The target is a TrkA C-terminal domain-containing protein from Streptomyces.

Target sequence: MARCAGFDYALVRTVAPDLVTSIPLGRGQVRSKYGVTVVGIERPGEDFTYATAETVVQKGVVIVVTGKTHAVETFAELS

Starting nanobody, numbered sequentially along its chain: EVQLVESGGGVVQPGGSLRLSCVASRIILSDDLFAWYRQTPGNQRDWLATIGEGDSTDYADSVKGRFTVSRDNAKNTVYLQMNSLRPEDTALYYCRDLDYDYWGQGTLVTVSS

All structures and outcomes described here are computed, not measured.

The predicted verdict on Asp101→Ala, in the binder's CDR3 loop, is reduced binding. Asp101 lies against the target's Asp18, so removing its like charge might seem helpful, yet the alanine variant finds no reliable placement. The starting contacts do not explain this. The starting nanobody remains the working design, the basis for each variant until one outperforms it.

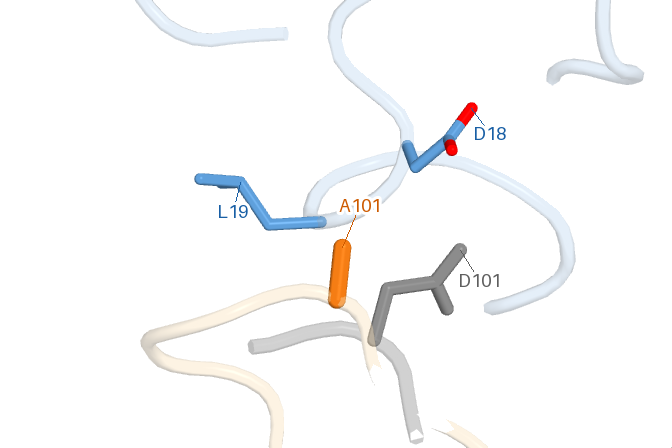
Asp101→Ala beside target Asp18 and Leu19, with the old side chain gray, the new one orange and target residues blue. Throughout, dashed lines are the polar contacts of just the one model drawn; the discussion ignores those that don't recur across predictions.

When the binder is modified through Asp101→Tyr, its predicted affinity falls. An aromatic ring replaces the carboxylate near target Asp18, and no clear binding mode emerges. With both small and large neutral replacements faring worse, the aspartate itself may be useful.

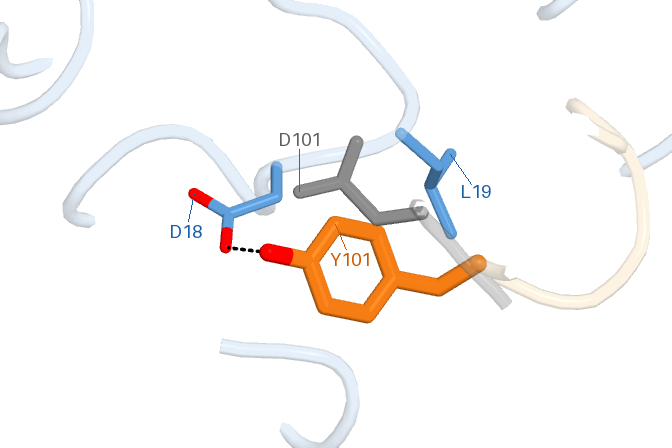
Asp101→Tyr with target Asp18 and Leu19.

For Leu33→Arg, Thr50→Asn and Leu98→Asn together, the direction of predicted binding is downward. In the working design, Leu33 of CDR1 rests on target Gln29, Thr50 of CDR2 grazes Ile23, and Leu98 of CDR3 brushes Leu19 and Ile23. The variant's placement is uncertain. More polar side chains may suit this partly hydrophobic surface poorly.

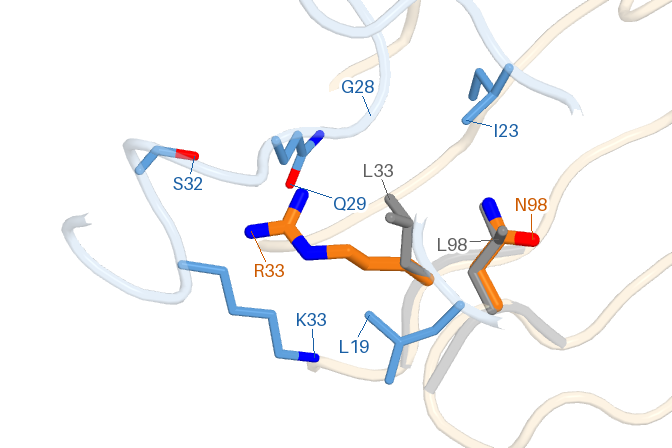
Leu33→Arg and Leu98→Asn, overlaid on the earlier pose, near target Leu19, Ile23 and Gln29.

Introduced together, Leu33→Ile, Asp58→Gly and Leu98→Tyr compromise the modelled affinity. Glycine removes the salt bridge from CDR2 to target Arg27, while the other swaps reshape side chains facing target Gln29, Leu19 and Ile23. No dependable complex results, and the blame cannot be divided.

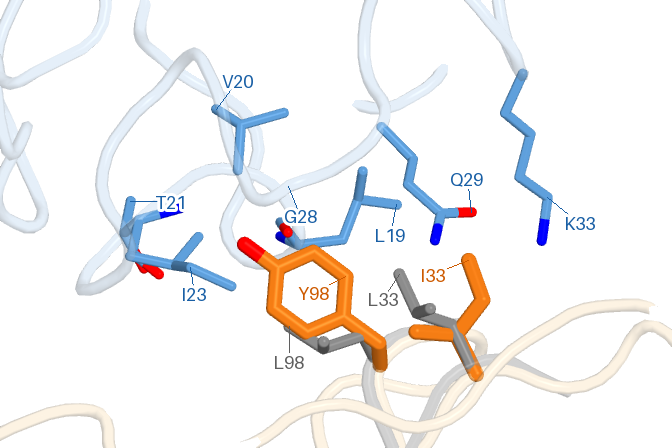
Leu98→Tyr and Leu33→Ile, overlaid on the earlier pose, near target Leu19, Ile23 and Gln29.

Predicted affinity for the variant with Leu98→Asp, Asp99→Asn and Asp101→Ser goes down. CDR3 gives up its salt bridge from Asp99 to target Lys33 and takes a charge where leucine met target Leu19 and Ile23. Either change, or the loss of Asp101, could account for its unsettled placement.

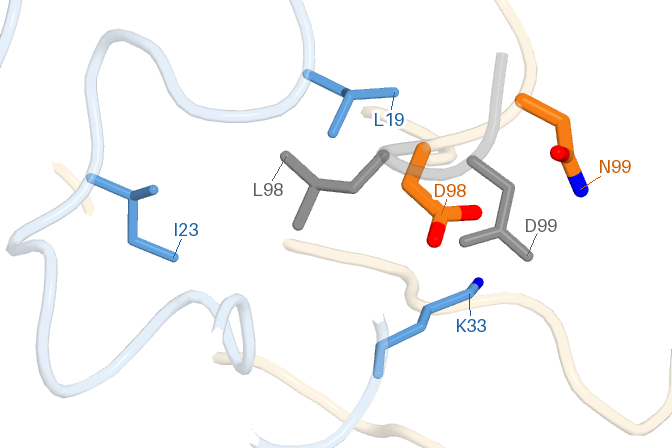
Leu98→Asp and Asp99→Asn, overlaid on the earlier pose, with target Leu19, Ile23 and Lys33.

The computed verdict on Asp58→Gly alone is weaker binding. Without the carboxylate that pairs with target Arg27, the binder has no well-defined position. The salt bridge probably helps anchor it, although glycine may also loosen the CDR2 backbone.

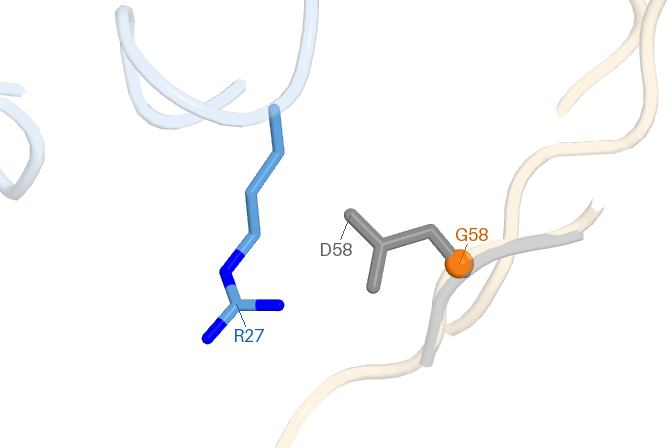
Asp58→Gly, overlaid on the earlier pose, opposite target Arg27.

Modified through Arg96→Phe, the binder loses predicted affinity. This CDR3 arginine hydrogen-bonds to the backbone of target Asp18 and Thr21. A phenyl ring cannot donate such bonds, which plausibly explains why the variant does not dock convincingly.

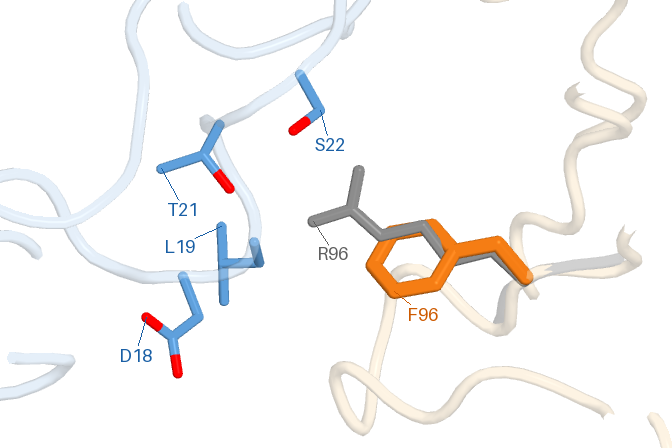
Arg96→Phe, overlaid on the earlier pose, with target Asp18, Leu19, Thr21 and Ser22.

With Thr50→Ser, Tyr59→Phe and Asp99→Pro, predicted binding moves sharply upward. Position 50 shifts its light contact from target Ile23 to Arg27, and position 59 trades a backbone hydrogen bond to Arg27 for a glancing touch. Pro99 gives up the salt bridge to target Lys33 and only skims Leu19 and Tyr34.

The gains appear elsewhere: binder Asp31 makes a backbone hydrogen bond to target Lys33, binder Leu33 settles against Gly28, and binder Leu98 against Ile23. Proline restricts the backbone and may help seat CDR3, but no swap is tested alone. All three enter the working design.

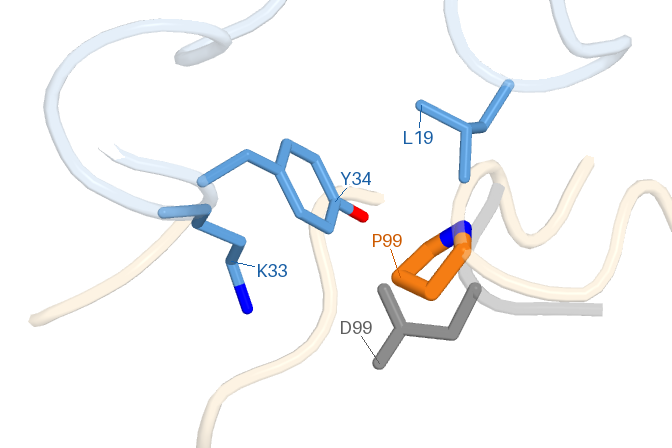
Asp99→Pro with target Leu19, Lys33 and Tyr34.

Introduced into this new working design, Asp31→Glu, Asp58→Trp and Leu98→Pro severely compromise expected affinity. The replaced residues supply a backbone hydrogen bond to target Lys33, the salt bridge to Arg27 and packing against Ile23, respectively. The variant cannot be placed reliably, perhaps because it loses the charge pair and distorts CDR3.

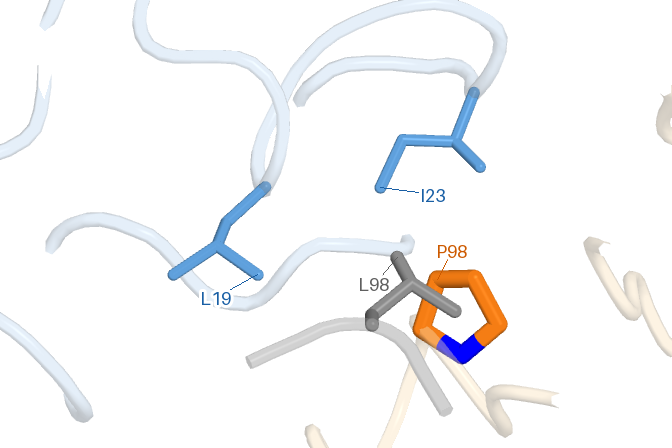
Leu98→Pro beside target Leu19 and Ile23.

Predicted affinity for the Leu33→Asp, Gly52→Glu and Phe59→Arg variant drops steeply. Leu33 covers target Gly28 and Gln29, while Gly52 and Phe59 lightly touch target Gln29 and Arg27. With all three charged, no clear complex forms. Lost nonpolar packing and repulsion from Arg27 are possible causes.

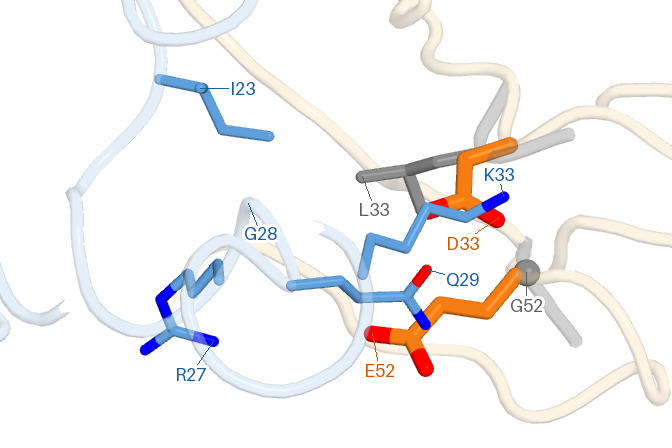
Leu33→Asp and Gly52→Glu, overlaid on the earlier pose, near target Arg27, Gly28 and Gln29.

The modelled verdict on Ser50→Pro, Gly52→Tyr and Leu98→Phe is greatly reduced binding. Ser50 and Gly52 graze target Arg27 and Gln29, and Leu98 rests on target Ile23. Added bulk or a strained CDR2 backbone may be why no convincing fit remains.

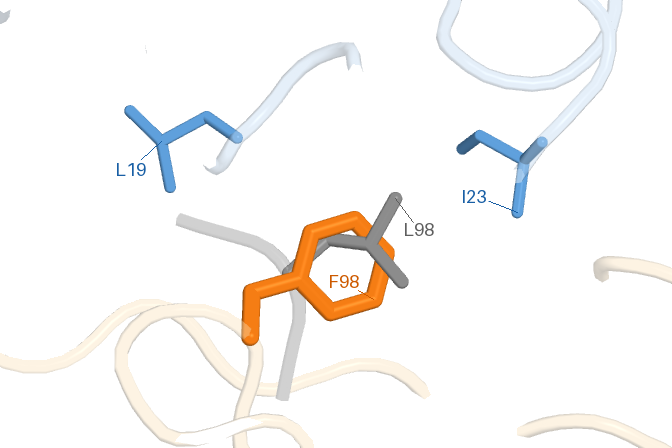
Leu98→Phe beside target Leu19 and Ile23.

When the binder is modified through Leu33→Ser, its predicted affinity falls far. Short, polar serine probably cannot reproduce leucine's fit against target Gly28 and Gln29, where the glycine leaves the backbone accessible. This swap alone leaves the binding mode unresolved.

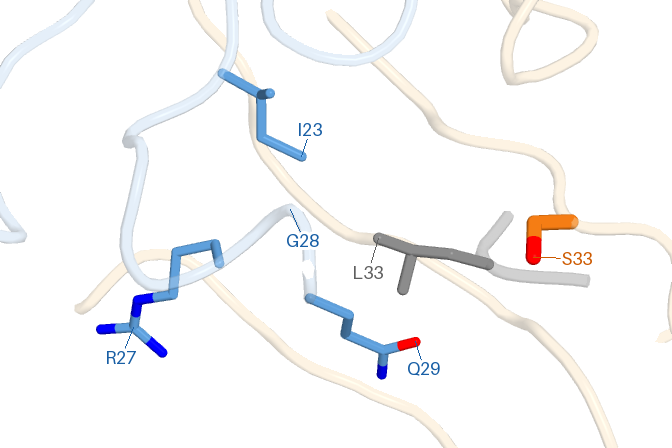
Leu33→Ser with target Ile23, Arg27, Gly28 and Gln29.

For Leu33→Phe, Arg96→Leu and Pro99→Leu, the direction of predicted binding is steeply downward. Leucine cannot make Arg96's hydrogen bonds to target Asp18 and Thr21. Phenylalanine may also crowd target Gly28 and Gln29, and losing the proline near target Leu19 and Tyr34 may loosen CDR3. The variant lacks a trustworthy placement, and these effects cannot be separated.

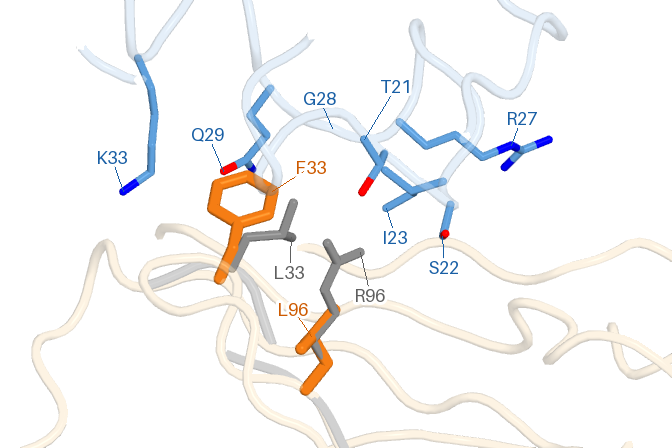
Leu33→Phe and Arg96→Leu, overlaid on the earlier pose, near target Thr21, Gly28 and Gln29.

Introduced into the binder, Leu98→Val improves the predicted affinity. Packing moves from target Ile23 to Leu19, and binder Ser56 gains a hydrogen bond to target Gln29. A shorter, branched side chain that stays hydrophobic seems to let the loops seat better. Val98 joins the working design.

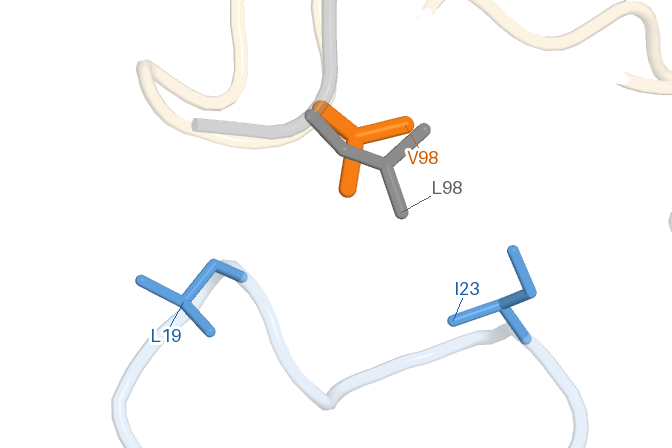
Leu98→Val with target Leu19 and Ile23.

Computed affinity for the Gly52→Asp, Ser56→Asp and Pro99→Ala variant goes down sharply. Asp52 still grazes target Gln29, but Asp56 loses the hydrogen bond to it, and Ala99 brushes only target Leu19. The binder shifts, and its Leu33 no longer rests on target Gly28. Neighbouring negative charges or a more flexible CDR3 could be responsible.

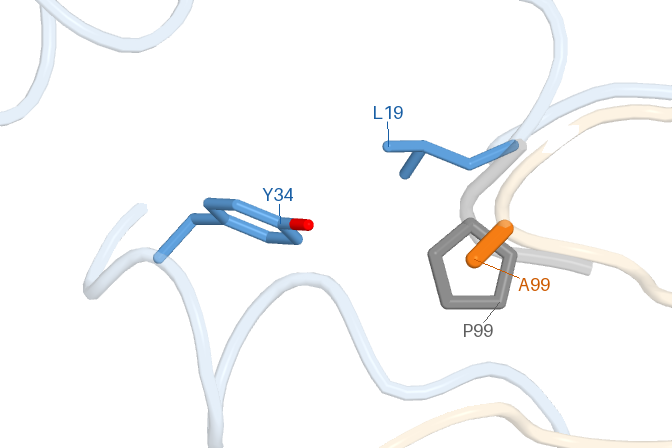
Pro99→Ala near target Leu19 and Tyr34.

The predicted verdict on Ser50→Thr, Phe59→Tyr and Pro99→Asp is reduced binding. These swaps restore the starting residues while keeping Val98. Thr50 and Tyr59 touch the target only lightly, whereas Asp99 regains its salt bridge to target Lys33 and hydrogen-bonds to Tyr34. The contacts therefore do not explain the decline, which may reflect loop shape or the cost of desolvating a charge.

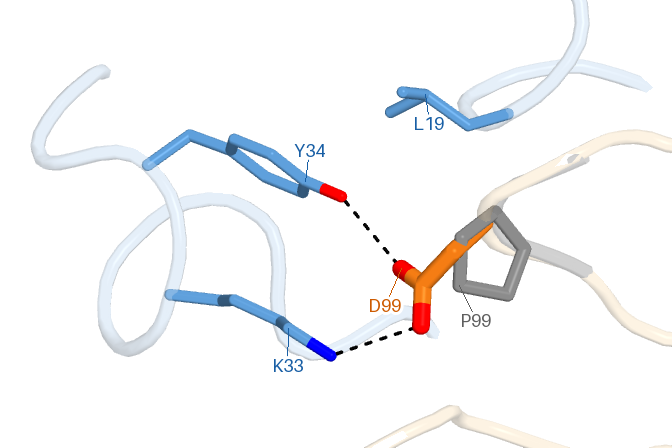
Pro99→Asp with target Leu19, Lys33 and Tyr34.

When the current working design is modified through Asp101→Ala, its expected affinity falls. Here Asp101 forms a salt bridge with target Lys59, which may offset its closeness to Asp18. Alanine still lies against Asp18 but loses that bridge. Binder Ser56 also loses its bond to target Gln29, and binder Val98 its packing against Leu19.

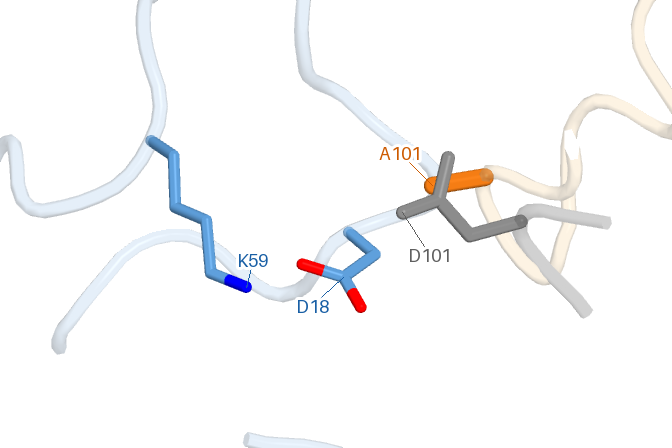
Asp101→Ala with target Asp18 and Lys59.

With Leu33→Met, Glu53→Asp and Arg96→Gly, predicted binding takes a large step downward. Glu53 only skims target Gln29, but Leu33 covers target Gly28 and Gln29, and Arg96 hydrogen-bonds to target Asp18 and Thr21. The variant has no settled position, and the earlier single swaps make positions 33 and 96 the likelier causes.

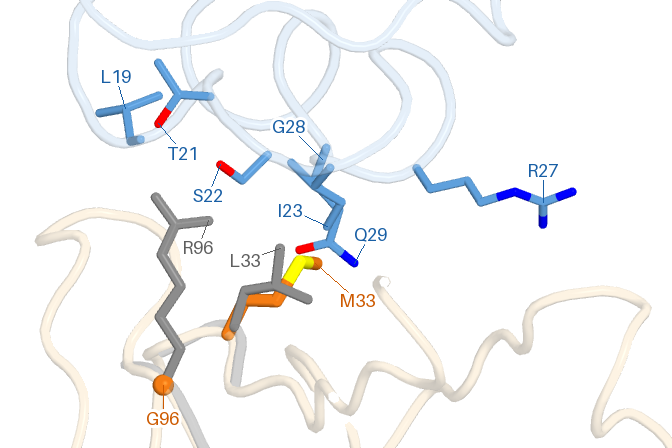
Leu33→Met and Arg96→Gly, overlaid on the earlier pose, near target Thr21, Gly28 and Gln29.

The best design carries Thr50→Ser, Tyr59→Phe, Leu98→Val and Asp99→Pro. It is predicted to bind far better than the starting nanobody, with moderate confidence in its interface.

Final sequence: EVQLVESGGGVVQPGGSLRLSCVASRIILSDDLFAWYRQTPGNQRDWLASIGEGDSTDFADSVKGRFTVSRDNAKNTVYLQMNSLRPEDTALYYCRDVPYDYWGQGTLVTVSS

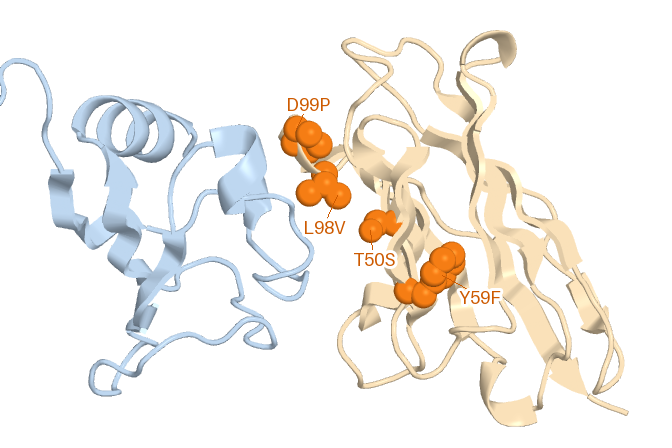
The final complex, with the target pale blue, the binder pale orange and side chains that differ from the start as orange spheres.

The predictions favor a binder that meets this target with compact hydrophobic packing and well-placed polar anchors. Position 33 prefers leucine against target Gly28 and Gln29, and position 98 a small hydrophobic valine against target Leu19. The binder's anchors are Asp58 for target Arg27, Arg96 for target Asp18 and Thr21, and Asp101 for target Lys59, with Ser56 bonding to target Gln29. Its framework also contributes, though these residues are never varied: Tyr37 meets target Ser22, Gln44 bonds to target Gln58, and Trp47 covers target Ile23, Pro24 and Arg27.

Binder Ser50, Phe59 and Pro99 are favored as a set, even at the price of a salt bridge. The predictions disfavor removing the charged anchors or replacing Leu33 with a small polar residue. Bulky or charged residues at binder position 52, and aromatic, polar or proline residues at 98, also fare poorly, though that evidence comes only from combined swaps.